Target, Retrotransposon gag domain-containing protein from Nymphaea colorata: MLTRKLQLYHKQDKHVIEYVSGFKAICDELAAIEKPLGDNDKVFWLVNGLGPRYELFMTSILKLPVPSYLDVVSLLQGHEKIKDLHAGETRLNNQMAFFTQ

Starting antibody Fv (H: marks heavy-chain and L: light-chain residues, numbered sequentially along each chain): VH: QVQLVQSGAEVKKPGASVKVSCKASGYTFTSYFIHWVRQAPGQGLEWMGYIIPHYAFAKYNEKFRGKATMTSDTSASTAYMELSSLRSDDTAVYYCARTLEGTPALAYWGQGTTVTVSS VL: DIVMTQSPSTLSASVGDRVTITCKASQDVDDYVAWYQQKPGKAPKLLISDATTLQSGVPSRFSGSGSGTEFTLTISSLQPDDFATYFCQQFYDYPRTFGQGTKLEIK

Predicted starting complex, target first:
């Protein structure tokens, strides 16, 4: 059942690009059977699959005017870029601290 | 102050249903998820799912799909959880909870609702 | 589901003791772990978020450490108010899962 497939779709360790691409594929399958998701439903299901570590991101979206699906994808990609920069920065700082000791 | 006040204890027979309420105050109700957690007597904690009041949508731990139904009434700032087709192993304390502002950890808890299912 | 395994299940200790409770995750959960204290008849109370962050109003004798798959809660000098059951919880992936609990008893 495509509804269950949507409910079980999770990001887990996928990169955001892979996650969004797979989500779009499920949305395209639903459209193909004449059951396309509306924009708000796409937002909800995309966010629902992110996992509990993303609940802060999800909560921040709830405080905005209801953003479009494309806006949420952009916000998620921006959120992941910031996280990736912090992770890389932490590794670089640890490496630099090692070299300067 | 963030408060979650739950409905009172319930005693039910097998096969019945029960609806537990969780009234929120001290924050914007539609800006946060309400989580549900159960604790059977002498047992640990189990996460049951959450409701997103803004979207009127629930995510369930698969273990409780079909058993629990989570809803909300935004005009009353109240979340509900209904348990259907009650069995003796549904006897537990049921908590509602909300996350912190800066992390998904569950900082604000209702006082718990004891549901006892006995024949 | 990610399994959180606590040890020990029961711990007997005296006031003033240093105690350590361990929680092991069945997979890498980074630092997405919380610790809760629960007293009989009461709701859980959040002590530690994100593995190491002490919550406001929680005494500084409580500390958390670890990342990845192994986490510890330490009470540096046990007080009478600390006898309770302690739970870890992962919030890395759904469903959120708790450890089975560690009951800390007075010796």
């Amino acid at each position: 059942m495509l509804t269950r497939k949507l409910q079980l779709y999770h990001k887990q360790d996928k990169h955001v690009i892979e996650y969004v691409s797979g989500f779009k594929a499920i949305c395209d399958e639903l459209a193909a059977i004449e059951k396309p998701l509306g924009d708000n439903d796409k937002v909800f299901w995309l966010v629902n699959g992110l996992g509990p570590r993303y609940e802060l991101f999800m909560t921040s979206i709830l405080k905005l005017p209801v953003p479009s699906y494309l806006d949420v994808v952009s916000l998620l990609q921006g959120h992941e870029k910031i996280k990736d920069l912090h992770a890389g920065e932490t590794r670089l700082n640890n490496q630099m601290a090692f070299f300067t000791q | 102050q963030v408060q979650l006040v739950q409905s009172g204890a319930e005693v039910k027979k097998p096969g019945a249903s029960v609806k537990v309420s969780c009234k929120a105050s001290g924050y914007t109700f539609t800006s946060y998820f309400i989580h549900w957690v159960r604790q059977a007597p002498g047992q640990g904690l189990e996460w049951m799912g959450y409701i997103i009041p803004h979207y009127a949508f629930a995510k369930y731990n698969e273990k409780f799909r079909g058993k629990a139904t989570m809803t909300s009434d935004t005009s009353a700032s109240t979340a509900y959880m209904e348990l259907s087709s009650l069995r003796s192993d549904d006897t537990a304390v049921y908590y509602c909870a909300r996350t912190l502002e800066g992390t998904p950890a569950l900082a604000y808890w209702g006082q718990g609702t004891t549901v006892t299912v006995s024949s | 589901d990610i399994v959180m395994t606590q040890s020990p299940s029961t711990l007997s200790a005296s006031v003033g003791d240093r105690v350590t409770i361990t929680c092991k995750a069945s997979q890498d959960v980074d630092d997405y772990v919380a610790w809760y204290q629960q007293k009989p008849g009461k709701a859980p109370k959040l002590l530690i978020s994100d593995a190491t962050t002490l919550q406001s109003g929680v005494p500084s004798r409580f500390s958390g450490s670890g990342s990845g798959t192994e986490f510890t809660l330490t009470i540096s000098s046990l007080q009478p108010d600390d006898f309770a059951t302690y739970f870890c919880q992962q919030f890395y992936d759904y469903p959120r899962t708790f450890g089975q609990g560690t009951k800390l008893e007075i010796k």

Every structure and every effect on binding described here comes from computational prediction rather than measurement.

## Trial 1: L:Tyr32

Problem: L:Tyr32 in CDR-L1 rests against target Arg53. Would L:Tyr32→Asn give me a better binder than the starting design?

Solution: No, an equivalent binder is predicted, so the start remains the working design. Asparagine only grazes Arg53, which suggests that the ring's contact adds little here.

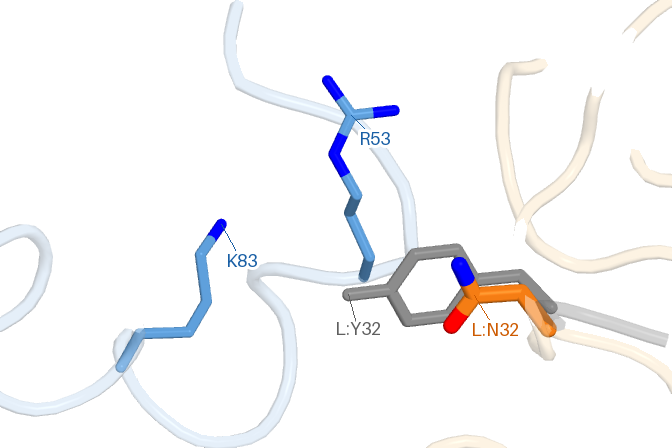
L:Tyr32→Asn, with the old side chain in gray, the new one in orange and target Arg53 and Lys83 in blue. Dashes in these pictures mark polar contacts in a single prediction; the description keeps to bonds found in a majority of the models.

## Trial 2: H:Phe57

Problem: H:Phe57 in CDR-H2 lies against target Phe44, Trp45 and Asn48. H:Phe57→Tyr would impair recognition. True?

Solution: Not true; recognition is predicted to improve, and the swap joins the working design. Tyrosine keeps the same partners. Elsewhere, H:Phe33 reaches target Thr59, while hydrogen bonds to target Lys63 and Glu55 disappear. These mixed changes do not clearly explain the gain.

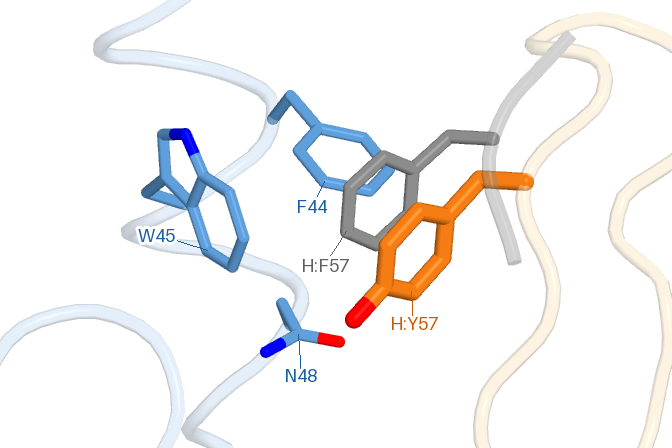
H:Phe57→Tyr beside target Phe44, Trp45 and Asn48.

## Trial 3: H:Tyr57

Problem: Quick check on H:Tyr57→Thr, which replaces the ring covering target Phe44, Trp45 and Asn48: gain, loss, or wash?

Solution: A predicted loss, so tyrosine stays. Threonine reaches only Phe44 and is probably too short to cover this largely aromatic patch of helix.

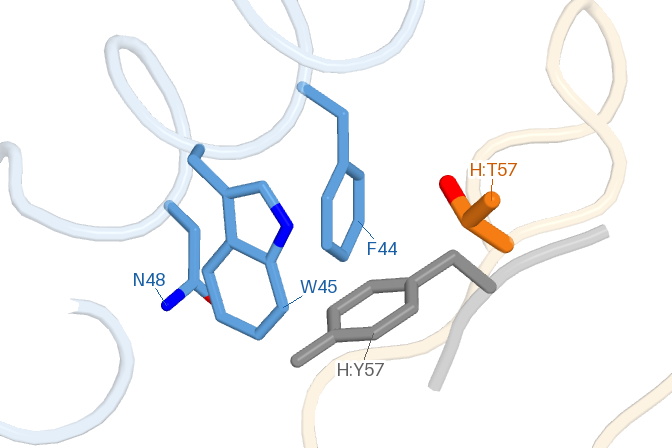
H:Tyr57→Thr beside target Phe44, Trp45 and Asn48.

## Trial 4: L:Arg96

Problem: L:Arg96 in CDR-L3 touches target Pro52 and forms a salt bridge with target Glu55. Would ordering L:Arg96→Leu give me a better binder?

Solution: No, a worse binder is predicted, and arginine stays. Leucine still meets Pro52 but cannot pair with Glu55, and H:Pro104 loses contact with target Arg53 and Glu55. Depriving the acid of its positive partner probably contributes.

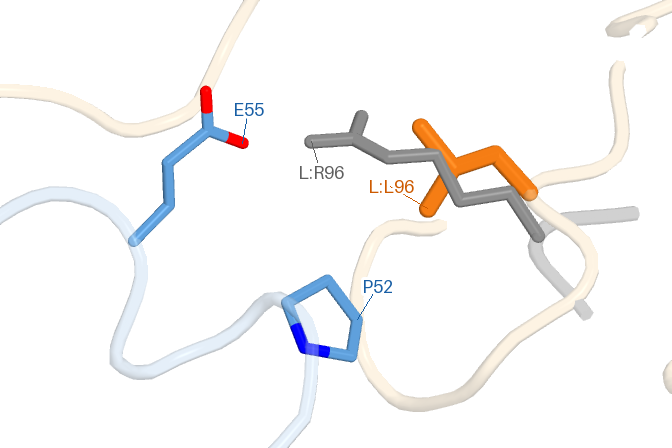
L:Arg96→Leu near target Pro52 and Glu55.

## Trial 5: H:Ser31

Problem: H:Ser31 in CDR-H1 only brushes target Thr59 and Lys63. H:Ser31→Thr would impair recognition. True?

Solution: Not true; modelled recognition stays steady, and the working design keeps serine. Threonine, larger by a methyl group, settles against Lys63, but that contact appears to be worth little.

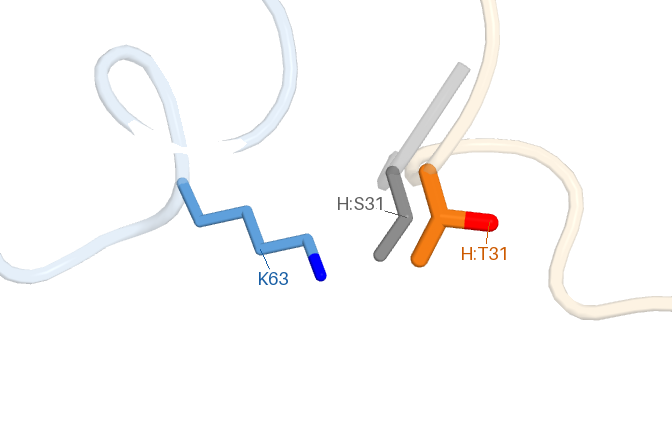
H:Ser31→Thr next to target Lys63.

## Trial 6: L:Tyr32

Problem: In the working design, L:Tyr32 leans on target Arg53 and hydrogen-bonds to target Lys83. Is L:Tyr32→Trp a gain, loss, or wash?

Solution: A computed loss, so tyrosine remains. Tryptophan keeps the Arg53 contact without the Lys83 bond, and H:Pro104 parts from target Pro52 and Arg53. Since the smaller asparagine is tolerated in the starting design, the added bulk may be disturbing neighboring contacts.

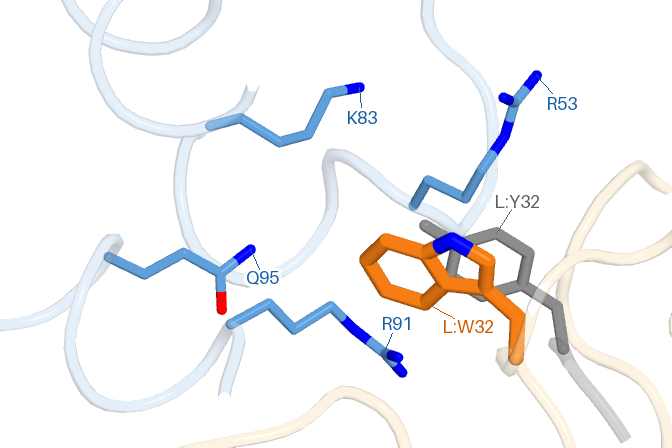
L:Tyr32→Trp among target Arg53, Lys83, Arg91 and Gln95.

## Trial 7: H:Pro104

Problem: H:Pro104 in CDR-H3 nestles among target Pro52, Arg53, Glu55 and Leu56. Would H:Pro104→His give me a better binder than I have now?

Solution: No, a far worse binder is predicted, and proline stays. Histidine hydrogen-bonds to the Arg53 backbone and keeps every partner but Pro52. The contacts alone hardly explain so large a drop; proline's compact, rigid ring may hold the loop in a shape that fits.

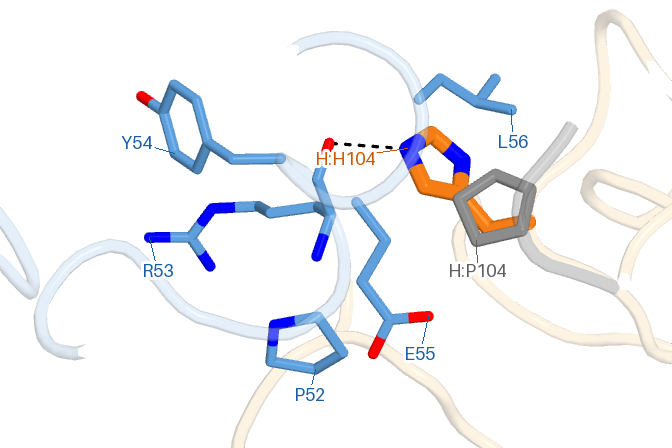
H:Pro104→His against target Pro52 through Leu56, with the old binder laid onto the new pose.

## Trial 8: L:Arg96

Problem: L:Arg96→Lys, at the position touching target Pro52 and pairing with target Glu55, would impair recognition. True?

Solution: True, recognition is predicted to suffer, so arginine is retained. Lysine preserves both the Pro52 contact and the salt bridge, so charge alone seems insufficient. With leucine also faring worse, the site may favor the shape and hydrogen-bonding geometry of arginine's flat guanidinium group.

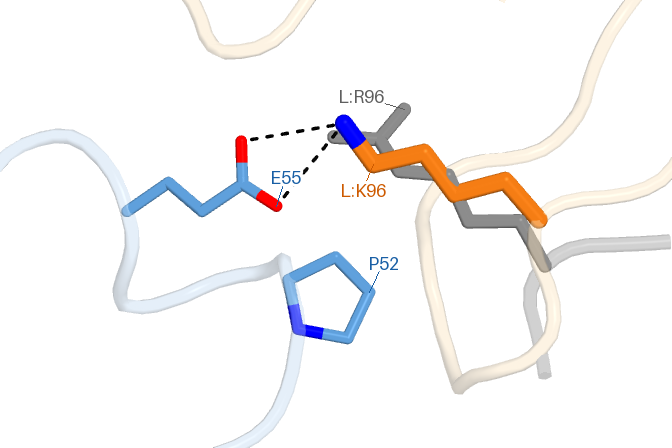
L:Arg96→Lys near target Pro52 and Glu55.

## Trial 9: L:Tyr32 and L:Tyr94

Problem: L:Tyr32 contacts target Arg53 and Lys83, while L:Tyr94 in CDR-L3 covers target Gly51 and Pro52. Quick check on L:Tyr32→Glu + L:Tyr94→Leu: gain, loss, or wash?

Solution: A predicted loss, and neither swap is kept. Glutamate finds no lasting partner despite the nearby positive charges, and leucine touches only Pro52. Reduced coverage of this target loop may be responsible, but the two effects cannot be separated.

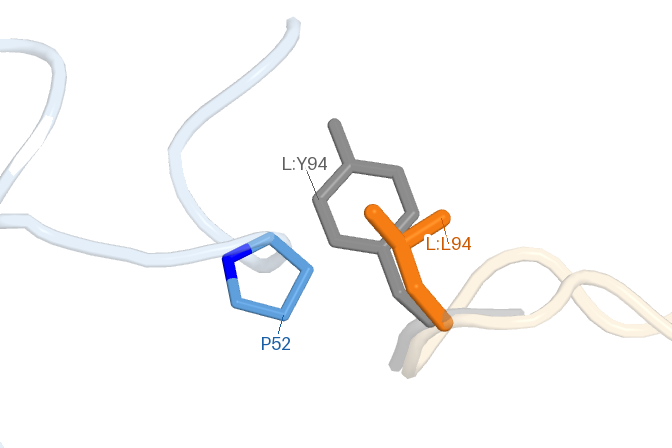
L:Tyr94→Leu beside target Pro52, with the old binder laid onto the new pose.

## Trial 10: L:Tyr92

Problem: L:Tyr92 in CDR-L3 lies against target Asp13 and Arg53, with a hydrogen bond to the former and a backbone hydrogen bond to the latter. Would L:Tyr92→Glu give me a better binder?

Solution: No, a worse binder is expected, and tyrosine stays. Glutamate trades those contacts for a salt bridge with Arg53. The charge pair apparently cannot repay the lost packing and hydrogen bonds.

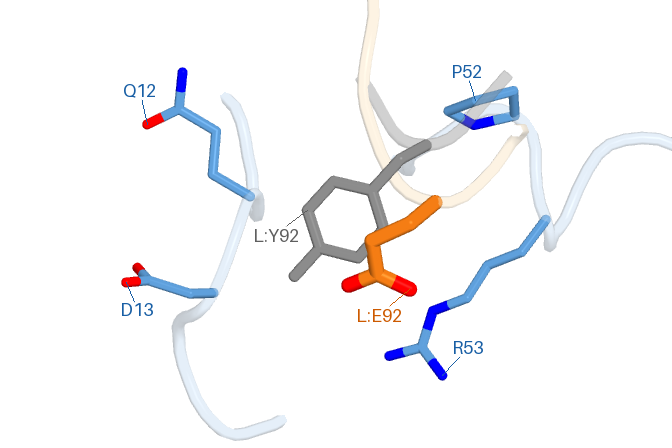
L:Tyr92→Glu among target Gln12, Asp13, Pro52 and Arg53.

## Trial 11: H:His54

Problem: H:His54 in CDR-H2 makes only glancing contact with target Leu62. H:His54→Leu would impair recognition. True?

Solution: Not true; predicted recognition improves, and the working design takes the swap. The new leucine sits against target Leu64. A nonpolar side chain probably suits this leucine-bearing loop better than the polar histidine ring does.

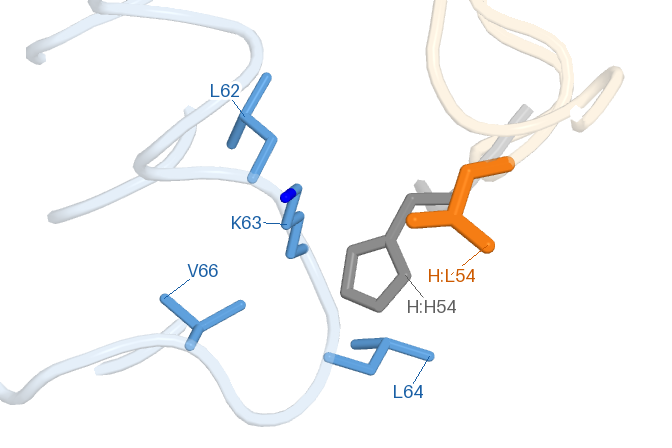
H:His54→Leu beside target Leu62, Lys63, Leu64 and Val66.

## Trial 12: L:Tyr92

Problem: With H:Leu54 in place, L:Tyr92 rests on target Arg53 and makes a backbone hydrogen bond to it. Is L:Tyr92→Glu in this setting a gain, loss, or wash?

Solution: A modelled loss again, so the swap is dropped. Glutamate both lies against Arg53 and forms a salt bridge with it, yet the backbone bond disappears. Losing that bond is common to both glutamate trials and is a plausible cause.

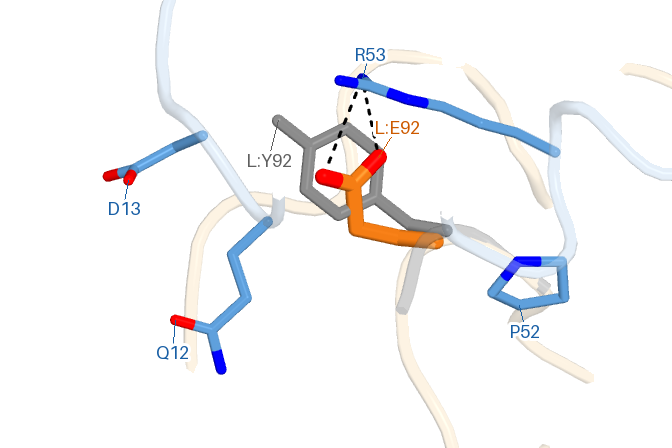
L:Tyr92→Glu with target Gln12, Asp13, Pro52 and Arg53.

## Trial 13: H:Tyr55

Problem: H:Tyr55 in CDR-H2 presses against target Phe44 and Leu62. Would ordering H:Tyr55→Phe give me a better binder?

Solution: No, the prediction is a worse binder, and tyrosine remains. Phenylalanine touches the same residues, so the contacts do not explain why removing the hydroxyl costs anything.

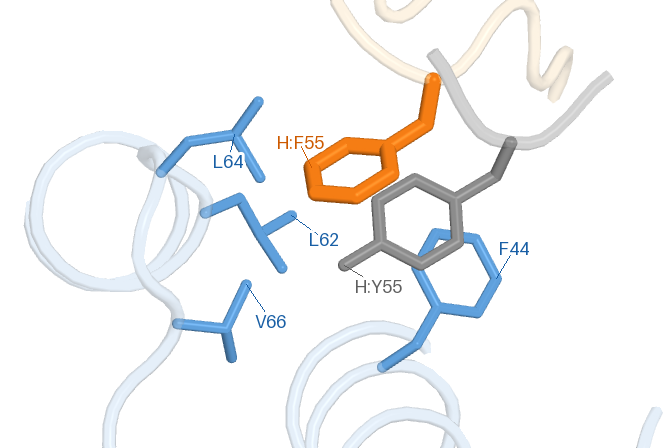
H:Tyr55→Phe among target Phe44, Leu62, Leu64 and Val66.

## Trial 14: H:Thr99 and H:Leu100

Problem: In CDR-H3, H:Thr99 just skims target Glu55, and H:Leu100 scarcely reaches target Leu56. H:Thr99→Ile + H:Leu100→Ser would impair recognition. True?

Solution: Not true; recognition is computed to improve, and both swaps enter the working design. Isoleucine fits against Glu55 and Leu56, serine only brushes Leu56, and L:Phe91 gains packing with target Arg53. Isoleucine may fill the space beside the helix better, though neither swap can be credited alone.

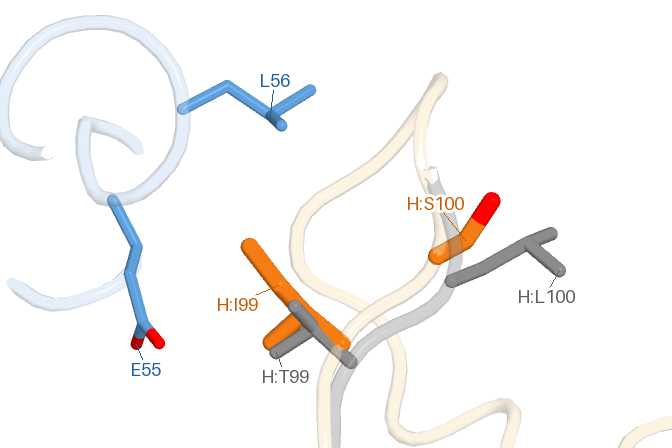
H:Thr99→Ile + H:Leu100→Ser beside target Glu55 and Leu56.

## Trial 15: H:Leu54 and L:Tyr94

Problem: H:Leu54 now meets target Lys63 and Leu64, and L:Tyr94 covers target Gly51 and Pro52. Quick check on H:Leu54→Val + L:Tyr94→Asn: gain, loss, or wash?

Solution: A predicted wash, leaving the working design unchanged. Valine retains Leu64 and asparagine retains Pro52. Nearby, L:Phe91 loses packing, while L:Asp93 gains a salt bridge with target Arg53 but approaches the like-charged target Asp13. These changes may cancel out.

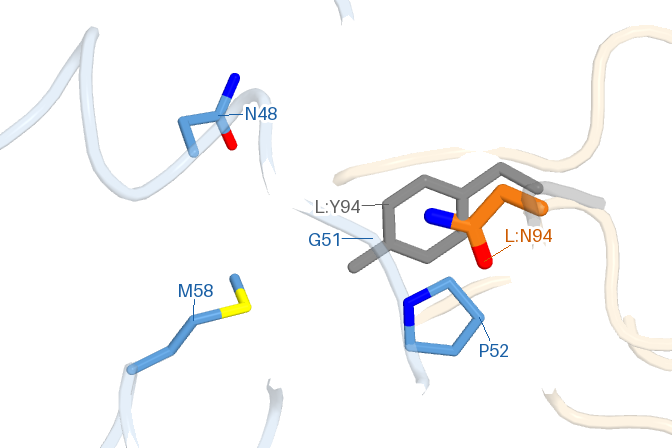
L:Tyr94→Asn near target Asn48, Gly51, Pro52 and Met58.

## Trial 16: H:Tyr57 and L:Asp30

Problem: H:Tyr57 covers target Phe44, Trp45 and Asn48, while L:Asp30 in CDR-L1 grazes target Lys83. Would H:Tyr57→Phe + L:Asp30→Ile give me a better binder?

Solution: No, a worse binder is predicted, and both swaps are set aside. Phenylalanine loses Trp45, and isoleucine has no stable contact with the target. This agrees with the preference for tyrosine in trial 2, although the light-chain swap may also contribute.

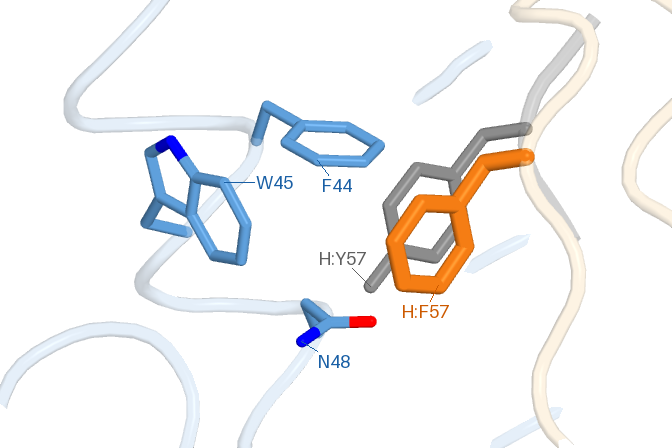
H:Tyr57→Phe beside target Phe44, Trp45 and Asn48.

## Trial 17: H:Tyr55 and L:Tyr92

Problem: H:Tyr55 touches target Phe44 and Leu62, while L:Tyr92 hydrogen-bonds to target Asp13 and Arg53 and leans on the latter. H:Tyr55→Phe + L:Tyr92→Asn would impair recognition. True?

Solution: Not true; predicted recognition holds steady, and the working design keeps both tyrosines. Phenylalanine adds target Val66 to its partners, and H:Phe33 reaches Leu62. Asparagine retains only the backbone bond to Arg53, the one glutamate loses. That bond may matter more than the ring, and the extra packing may offset the cost seen with H:Tyr55→Phe alone.

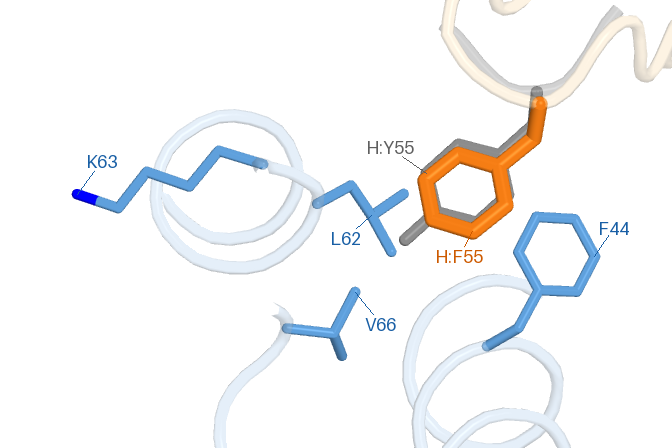
H:Tyr55→Phe among target Phe44, Leu62, Lys63 and Val66.

## Trial 18: H:Phe33

Problem: H:Phe33 in CDR-H1 lies along target Glu55, Met58 and Thr59. Is H:Phe33→Leu a gain, loss, or wash?

Solution: A computed loss, so phenylalanine stays. Leucine keeps Glu55 and Met58 but misses Thr59, which H:Tyr32 picks up, and the light chain loses some packing with target Arg53 and Lys83. The broad ring probably spans this helix face better.

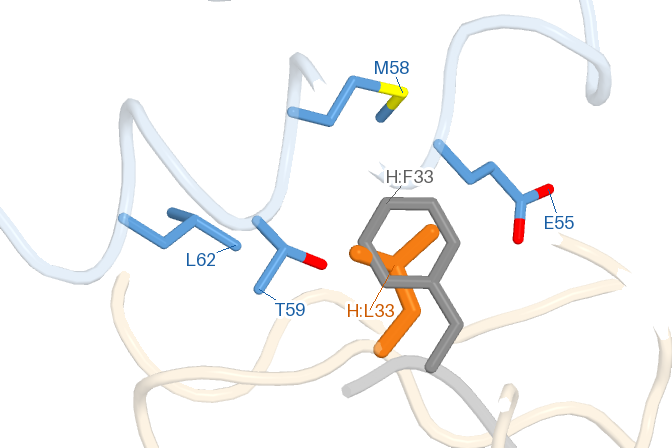
H:Phe33→Leu beside target Glu55, Met58, Thr59 and Leu62.

## The best design

The best design in the series carries H:His54→Leu + H:Phe57→Tyr + H:Thr99→Ile + H:Leu100→Ser. It is predicted to be a far better binder than the start, and its interface is modelled with confidence.

Its sequence: VH: QVQLVQSGAEVKKPGASVKVSCKASGYTFTSYFIHWVRQAPGQGLEWMGYIIPLYAYAKYNEKFRGKATMTSDTSASTAYMELSSLRSDDTAVYYCARISEGTPALAYWGQGTTVTVSS VL: DIVMTQSPSTLSASVGDRVTITCKASQDVDDYVAWYQQKPGKAPKLLISDATTLQSGVPSRFSGSGSGTEFTLTISSLQPDDFATYFCQQFYDYPRTFGQGTKLEIK

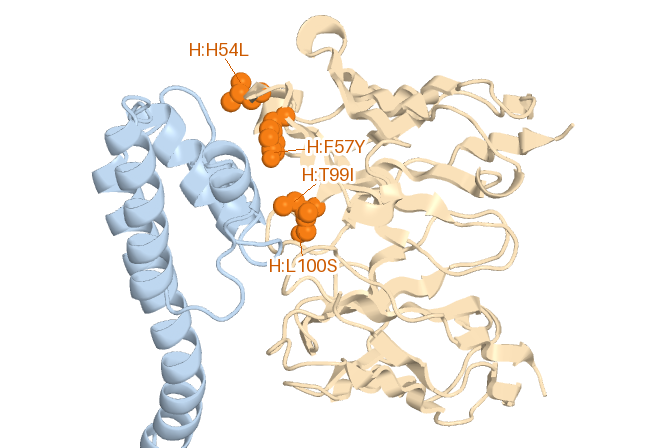
The whole final complex, with the target in pale blue, the binder in pale orange and side chains that differ from the start as orange spheres.

## What does this target want from a binder?

The predictions favor a close fit around target Pro52, Arg53 and Glu55. That means arginine at L:96 to pair with Glu55, compact proline at H:104, and an aromatic ring at H:33 along the adjoining helix. Isoleucine at H:99 is favored together with serine at H:100. The backbone hydrogen bond from L:92 to Arg53 appears worth preserving. H:His35 bonds to Glu55 and L:Phe91 to the Arg53 backbone, though neither position is varied here.

Toward the target's nonpolar Phe44, Trp45, Leu62 and Leu64, the predictions favor tyrosine at H:57, an aliphatic side chain such as leucine at H:54, and, less firmly, tyrosine at H:55.

They disfavor histidine at H:104 most strongly, and also leucine or lysine at L:96, threonine at H:57, leucine at H:33, tryptophan at L:32 and glutamate at L:92. As the glutamate and histidine variants show, a new salt bridge or hydrogen bond does not ensure better predicted binding when it disturbs an existing fit.